# Reviewing a nanobody against a bacterial DUF2203 protein

A glutamine stands among the hydrophobic side chains of a helix in the target, a bacterial DUF2203 domain-containing protein. The site around it takes in another helical stretch, a short strand and a loop.

Target sequence: MPEKFYSVEEANTLVPKLKPLLERIRATQEALARDKTVAAVREKASHNGGGLPARHLSELQRTVERDMRQLQEWGIVLRDPSIGLIDFLHQREGETVFLCWKLGESRVEWWHPVDTGIAGRQHL

Starting nanobody: QLQLQESGPGLVKPSETLSLTCTVSGGSILFLLFIWSWIRQPPGKGLEWIGHIILGQPPDYNPSLKNRVTISVDTSKNQFSLKLSSVTAADTAVYYCARSKGEGGRYDSRGQGTLVTVSS

This is the structural model for those sequences.
């Protein structure tokens, strides 16, 4: 599929939809980490004990797959699930760059070169 | 309990391709939501990040290695792999696979490492 390029305005239009999606991804990552720890402890104590039920794990997996597919359809790159860090392709003065946004930011206000990351980001 | 184990040849000839596999056990396919990384440590030097992958996203690579590196995932086998092409003696290192939750974070699980020597 062709790459989707975003203006700053187009990227900001998506932020209300991105917030709940990325919050869910972050929460799912945390739940999976916690469940593995609990499951490991319960396994030592009992072979019949254990973390998340198989149905619940299947539901978490389907939700993550749907969320990741939605990001892919929007052409948005997930860089860091733990803080909801994402990049949008953007043209700036004839060059391809990324617009950068993460959970906790009210709007898209940052960009960075394609070969850096959040560490190289600059204010729009 | 999550465990990561590197496997592959310990000796690779110059100009050939280094190929390693990381097998993840003690977890479900959803463990691929995390950041899954390859790192290496050349003799007497510090750790060097090679690249990483998050499920459903393109891999991200160290720019100094980008033209020679491929990271791929096999979710059916719960594995991810490293290929490093056109190796030289400078690629001799202990190679590790690792997991992290996020950017700049510490690796919360790491394999024991496997030494790969590039030599005639």
């Amino acid at each position: 599929m062709p790459e989707k390029f975003y203006s700053v305005e187009e990227a900001n239009t998506l932020v209300p939809k991105l917030k709940p999606l990325l919050e869910r991804i972050r929460a799912t990552q945390e739940a999976l980490a916690r469940d593995k720890t609990v499951a490991a402890v319960r396994e030592k104590a009992s072979h019949n004990g254990g973390g998340l039920p198989a149905r619940h794990l299947s539901e978490l997996q389907r939700t993550v797959e749907r969320d990741m597919r939605q990001l892919q359809e929007w052409g948005i790159v997930l860089r860091d699930p733990s803080i909801g860090l994402i990049d949008f392709l953007h043209q700036r003065e004839g060059e391809t760059v990324f617009l950068c946004w993460k959970l906790g930011e009210s709007r898209v206000e940052w960009w960075h070169p394609v070969d850096t990351g959040i560490a190289g980001r600059q204010h729009l | 309990q999550l465990q990561l184990q590197e496997s592959g040849p310990g000796l690779v000839k110059p100009s050939e391709t280094l190929s390693l596999t990381c097998t993840v056990s003690g977890g479900s396919i959803l463990f691929l939501l995390f950041i899954w990384s390859w790192i290496r440590q050349p003799p007497g030097k510090g750790l060097e990040w090679i690249g990483h992958i998050i499920l459903g996203q393109p891999p991200d690579y160290n720019p100094s290695l980008k033209n020679r590196v491929t990271i791929s995932v096999d979710t059916s086998k719960n594995q991810f792999s490293l290929k490093l092409s056109s190796v030289t003696a400078a690629d001799t290192a202990v190679y590790y696979c690792a997991r992290s939750k996020g950017e700049g974070g510490r690796y919360d699980s790491r394999g024991q490492g496997t030494l790969v020597t590039v030599s005639s």

All structures and outcomes here are computed, not measured, and real binding may differ. Numbering runs sequentially along each chain, with no antibody scheme, and every mutation is in the binder.

At the start, the binder's hydrophobic CDR1 loop lies against the target's helices, CDR2 reaches the strand, and CDR3 meets the glutamine, target Gln29.

## 1. Leucine in place of Lys101

The first mutant has leucine in place of Lys101, and the predicted call is reduced binding. This CDR3 lysine rests against target Gln29 and shares a backbone hydrogen bond with it. The mutant cannot be placed reliably on the target, so its contacts offer no explanation. Lysine stays.

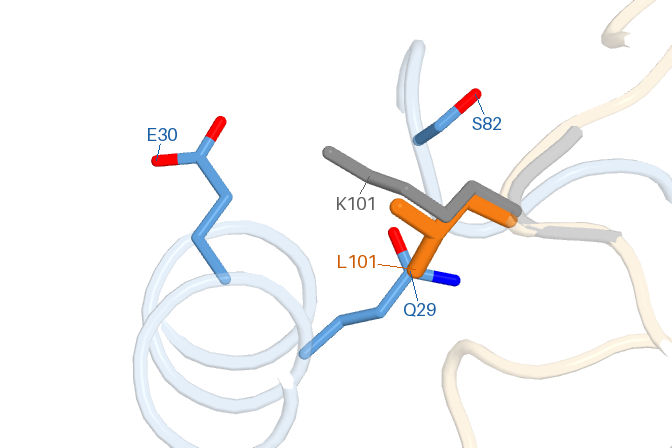
Leucine (orange) in place of Lys101 (gray), laid onto the earlier pose, with target Gln29, Glu30 and Ser82 in blue. These views use one predicted model apiece and draw its polar contacts as dashes; some don't hold up in repeat predictions, and the text doesn't count them.

## 2. Proline in place of Gly56

On the matter of proline in place of Gly56, predicted binding improves. The CDR2 glycine only grazes target Met68, whereas proline sits against it. The ring probably adds nonpolar contact and may stiffen the loop. Binder Leu32 also gains target Val64, while binder Leu30 leaves target Leu32. The proline is carried forward.

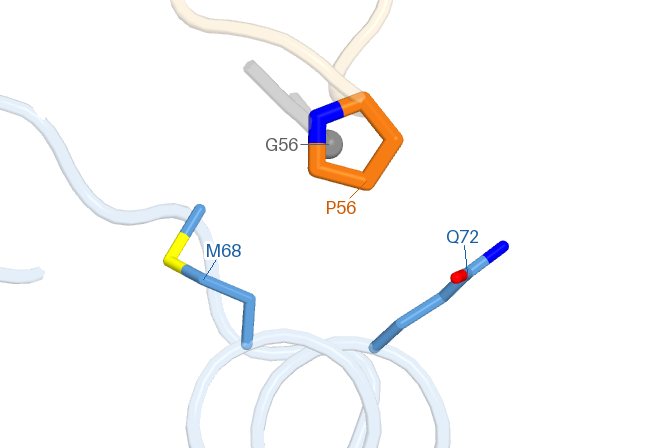
Proline in place of Gly56, with target Met68 and Gln72.

## 3. Valine in place of Leu33

With valine in place of Leu33, the target is predicted to be engaged better than by the best design so far. The shorter CDR1 side chain gives up target Thr28 but keeps Ile25, Val64 and Gln29, including a backbone hydrogen bond to the glutamine. Binder Ile35 gains target Pro81, and binder Glu103 loses target Arg79. A compact hydrophobic residue may let the loop settle more snugly. The valine is kept.

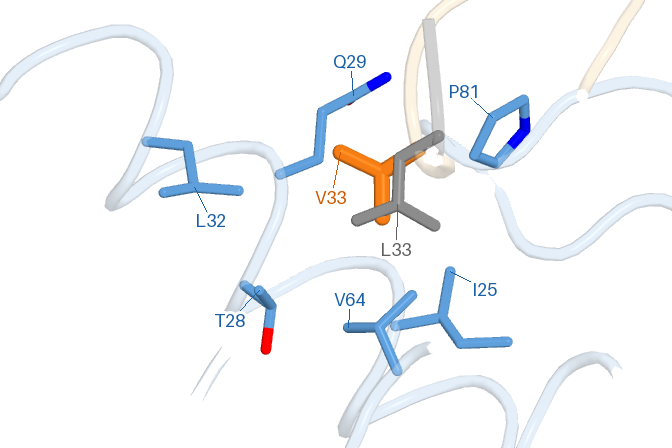
Valine in place of Leu33, with target Ile25, Thr28, Gln29 and Val64.

## 4. Serine in place of Gly26

For binding to the target, serine in place of Gly26 is predicted to be beneficial. This CDR1 glycine brushes target Glu43, and serine makes no lasting contact. Binder Leu30 takes over from binder Phe31 against target Leu32, so the benefit may come indirectly, through loop shape. Ser26 joins Val33 and Pro56 in the best design so far.

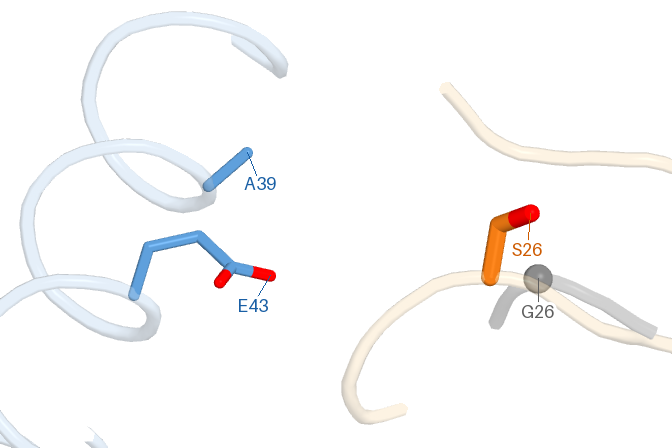
Serine in place of Gly26, with target Ala39 and Glu43.

## 5. Glycine in place of Gln57

Next is glycine in place of Gln57, and the predicted call is greatly reduced binding. The CDR2 glutamine lies against target Met68, Val77 and Leu78 and hydrogen-bonds to the Leu78 backbone. Glycine retains only a faint touch on Met68. The binder shifts, and its Leu32 leaves target Val64 and Glu65. Although binder His52 picks up the backbone bond, that apparently cannot replace a side chain that both packs and bonds. Glutamine stays.

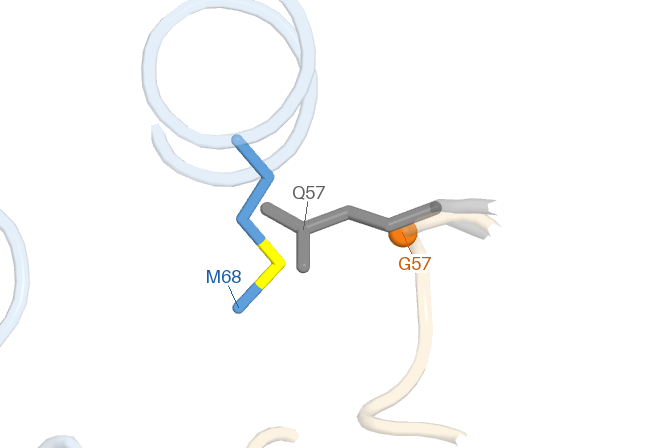
Glycine in place of Gln57, with target Met68 and the old binder laid onto the new pose.

## 6. Glutamate in place of Asp60

As for glutamate in place of Asp60, predicted binding suffers. The CDR2 aspartate hardly reaches target Arg79, while the longer glutamate forms a salt bridge with it. Binder Glu103 gains a backbone hydrogen bond to target Ser82, and binder Leu30 loses target Leu32. These contacts do not clearly explain the decline, though a salt bridge may repay little of the cost of shedding water. Aspartate is retained.

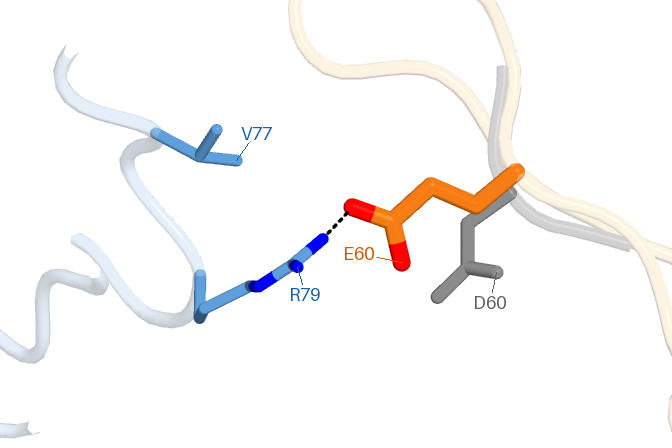
Glutamate in place of Asp60, with target Val77 and Arg79.

## 7. Valine in place of Leu32

With valine in place of binder Leu32, the target is expected to be engaged worse than by the best design so far. Both CDR1 side chains touch target Val64 and Glu65. Binder Ser26 gains a hydrogen bond to target Glu43, and binder Phe31 replaces Leu30 against target Leu32. Valine may cover the helix less fully, but the contacts leave the cause open. Leucine stays.

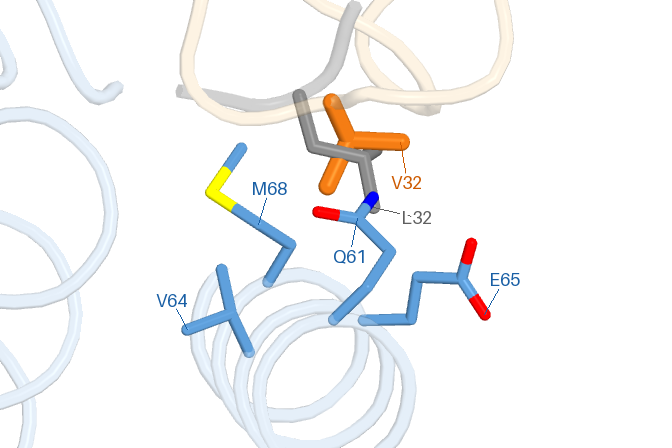
Valine in place of binder Leu32, with target Gln61, Val64, Glu65 and Met68.

## 8. Aspartate in place of Glu103

For binding to the target, aspartate in place of Glu103 is predicted to be detrimental. Either CDR3 residue makes a backbone hydrogen bond with target Asp80, so the local contact does not account for the loss. Over in CDR1, binder Phe31 gains target Leu32, Val38 and Gln61, as binder Leu30 loses target Leu32. The mutation is dropped.

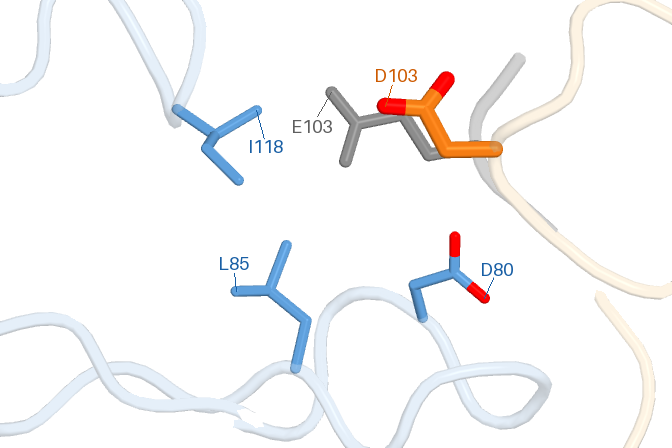
Aspartate in place of Glu103, with target Asp80, Leu85 and Ile118.

## 9. Glutamate in place of Lys101

This mutant has glutamate in place of Lys101, and the prediction is sharply reduced binding. Glutamate keeps the lysine's contacts with target Gln29, adding contact with target Ala33 and a backbone hydrogen bond to Ser82. Those gains cannot explain the result. The charge reversal may be unfavorable near acidic target residues such as Glu30, though charge repulsion would not explain the leucine mutant. Lysine remains.

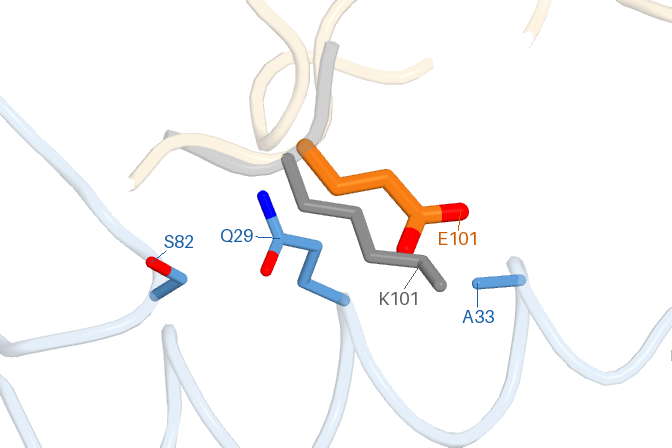
Glutamate in place of Lys101, with target Gln29, Ala33 and Ser82.

## 10. Serine in place of Phe34

On the matter of serine in place of Phe34, modelled binding suffers badly. The CDR1 ring covers target Gln29, Leu32 and Ala33, while serine scarcely reaches Gln29. The pose shifts, and binder Leu32 comes off target Val64 and Glu65. A small polar side chain probably leaves this helical patch uncovered and the loop less supported. Phenylalanine stays.

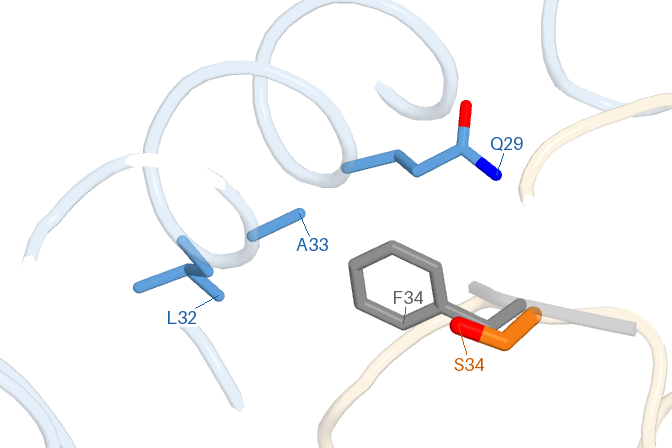
Serine in place of Phe34, with target Gln29, Leu32 and Ala33.

## 11. Isoleucine in place of Phe34

With isoleucine in place of Phe34, predicted engagement is far worse than for the best design so far. Of the ring's contacts, only a glancing one with target Gln29 survives. The binder shifts, its Val33 trading target Thr28 for Ile25 and Met68. Taken with the serine mutant, this suggests that hydrophobicity alone is insufficient and that the ring's reach and flat face matter. The mutation is discarded.

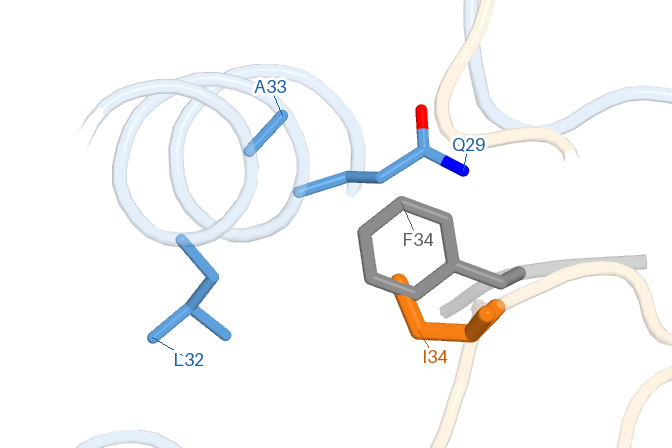
Isoleucine in place of Phe34, with target Gln29, Leu32 and Ala33.

## 12. Threonine in place of Lys101

For binding to the target, threonine in place of Lys101 is computed to be highly detrimental. The contacts with target Gln29 persist, but binder Glu103 loses its backbone hydrogen bond to target Asp80, and CDR1 repacks. Leucine, glutamate and threonine all lack lysine's long, positively charged side chain, which may be the common cause. Lysine is kept.

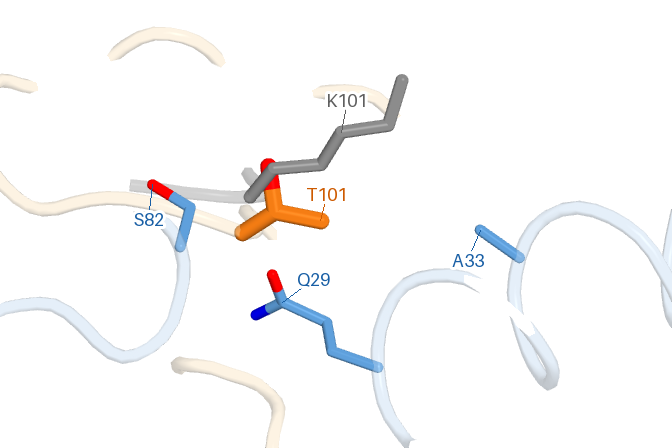
Threonine in place of Lys101, with target Gln29, Ala33 and Ser82.

## 13. Leucine in place of Pro56

The next mutation is leucine in place of Pro56, and the predicted call is much weaker binding. Proline rests on target Met68 and Gln72. Leucine, in a different pose, meets target Ile25, Thr28, Gln29, Val64, Met68 and Pro81, overlapping the surface that binder Val33 otherwise occupies. Its extensive packing seems to come at the expense of the overall arrangement. Proline stays.

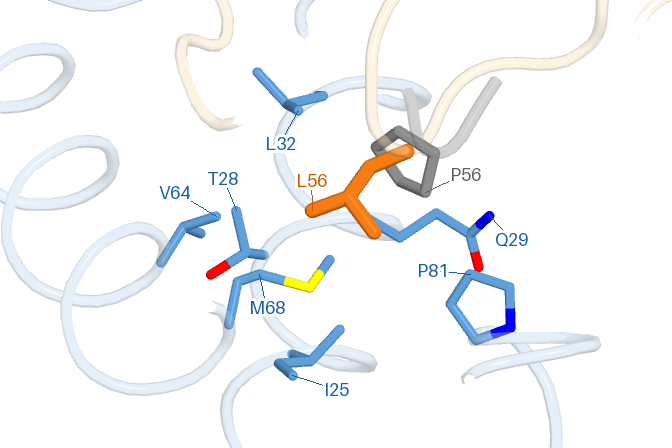
Leucine in place of Pro56, with target Ile25, Gln29, Val64 and Met68 and the old binder laid onto the new pose.

## 14. Tryptophan in place of Gly27

As for tryptophan in place of Gly27, predicted binding suffers severely. This CDR1 glycine has no stable contact with the target. The mutant docks differently, with tryptophan on target Val64, Glu65 and Met68. The bulky ring may compete for surface already served by binder Leu32 and Pro56, or the loop may need glycine's flexibility. Glycine remains.

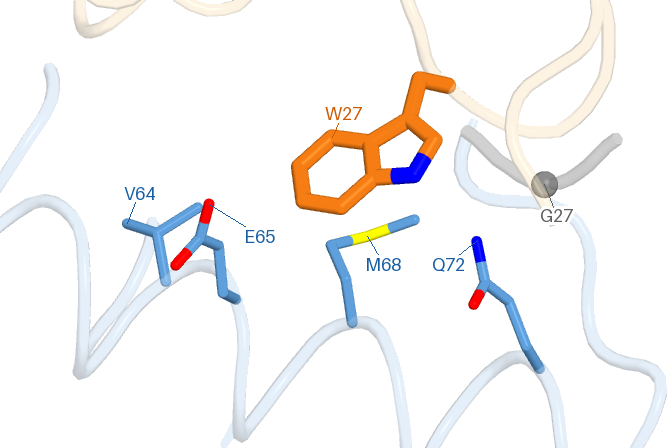
Tryptophan in place of Gly27, with target Val64, Glu65 and Met68 and the old binder laid onto the new pose.

## 15. Histidine in place of Pro56

With histidine in place of Pro56, the target is predicted to be engaged far worse than by the best design so far. Histidine gives up target Met68 and Gln72 and finds no steady partner. As the pose shifts, binder Gln57 also loses Met68, and binder Val33 loses target Thr28. Both this and the leucine mutant suggest that proline's compact, rigid ring helps position CDR2. Proline is retained.

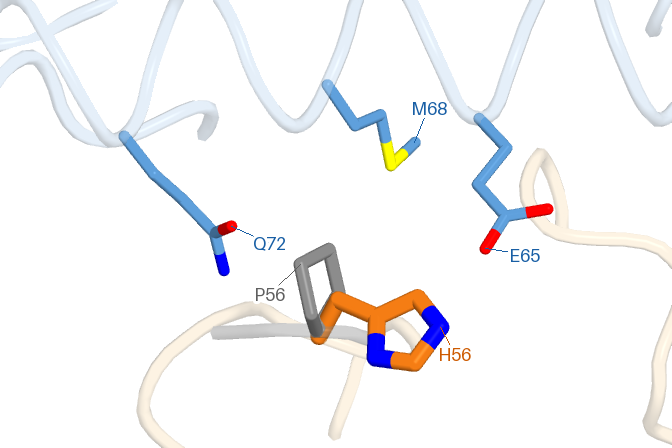
Histidine in place of Pro56, with target Glu65, Met68 and Gln72.

## 16. Aspartate in place of Leu32

For binding to the target, aspartate in place of binder Leu32 is expected to be detrimental. In a shifted pose, the residue leaves target Val64 and Glu65 to touch target Leu32 and hydrogen-bond to Gln61. A carboxylate is probably a poor neighbor for a valine and another acid and, like the valine tried here, it lacks leucine's nonpolar reach. Leucine stays.

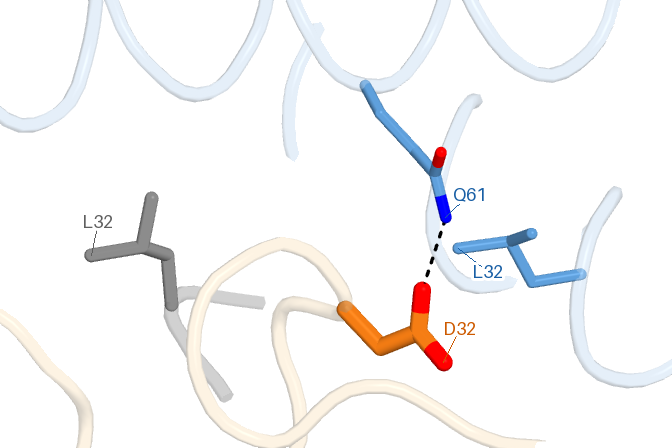
Aspartate in place of binder Leu32, with target Leu32 and Gln61 and the old binder laid onto the new pose.

## 17. Tryptophan in place of Ile54

This mutant carries tryptophan in place of Ile54, and the predicted call is reduced binding. The CDR2 isoleucine nestles against target Leu78 and Pro81. Tryptophan instead meets target Arg42 and Leu57 in a different pose, which suggests that it is too large for the space beside the strand. Isoleucine is kept.

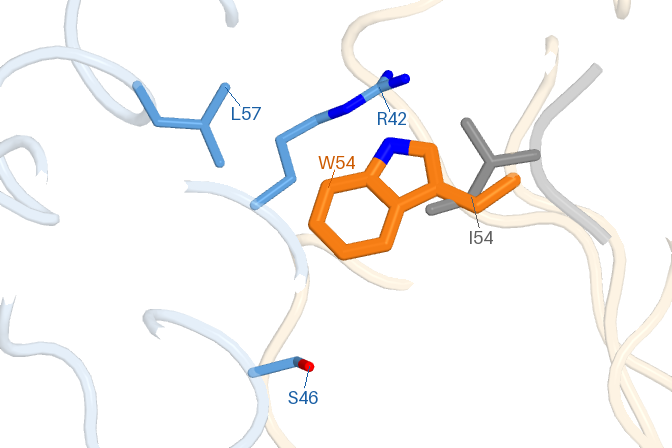
Tryptophan in place of Ile54, with target Arg42, Ser46 and Leu57 and the old binder laid onto the new pose.

## 18. Leucine in place of Ile54

On the matter of leucine in place of Ile54, predicted binding is essentially unaffected. Leucine keeps target Leu78 and Pro81 and adds Met68. The pose shifts: binder Glu103 trades its hydrogen bond with target Asp80 for a backbone-to-backbone bond with Arg79, and binder Leu30 loses target Leu32. An aliphatic side chain of equal size appears tolerated, but with no clear gain, isoleucine stays.

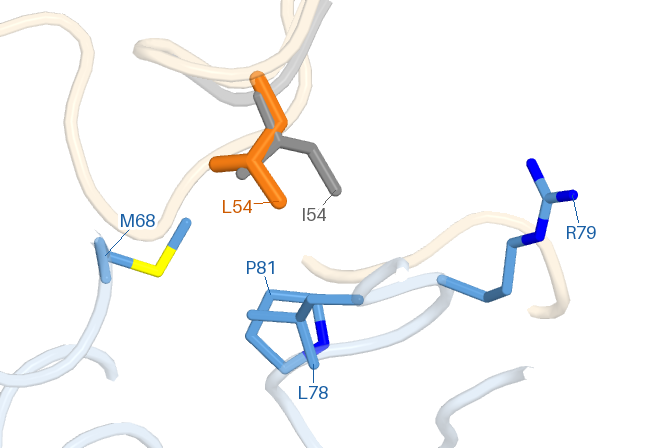
Leucine in place of Ile54, with target Met68, Leu78, Arg79 and Pro81.

## The final design and what the target wants

The best design overall has serine in place of Gly26, valine in place of Leu33 and proline in place of Gly56. It is predicted to bind far better than the starting nanobody, and its interface is modelled with confidence.

Final sequence: QLQLQESGPGLVKPSETLSLTCTVSSGSILFLVFIWSWIRQPPGKGLEWIGHIILPQPPDYNPSLKNRVTISVDTSKNQFSLKLSSVTAADTAVYYCARSKGEGGRYDSRGQGTLVTVSS

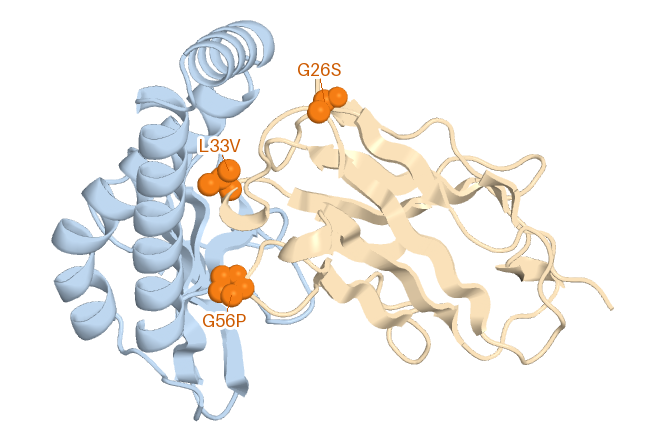
The final complex, with the target pale blue, the binder pale orange, and binder Ser26, Val33 and Pro56 side chains as orange spheres.

Against the helices, the predictions favor a hydrophobic CDR1 with closely matched shapes. Binder position 34 favors an aromatic ring over target Gln29, Leu32 and Ala33. Position 33 favors a compact valine, which in the final model meets target Thr28, Gln29 and Val64, and position 32 a leucine across target Val64 and Glu65. Binder Leu30 and Ile35 add packing, although the Leu30 contact with target Leu32 disappears in better, equal and worse mutants alike. Binder Ser26 seems to help indirectly.

In CDR2, the predictions favor proline at 56 against target Met68 and Gln72, glutamine at 57 bonding to the target's Leu78 backbone, and isoleucine or leucine at 54 beside target Leu78 and Pro81. In CDR3, they favor lysine at 101 against target Gln29 and glutamate at 103 by target Asp80, even though replacements can keep the same backbone hydrogen bonds.

The predictions argue against bulky residues at binder positions 27, 54 and 56, shorter ones at 32, 34, 57 and 103, and loss of the lysine at 101. They also caution against trusting a new contact by itself: the salt bridge from binder Glu60 and the broad packing of binder Leu56 both come with weaker predicted binding.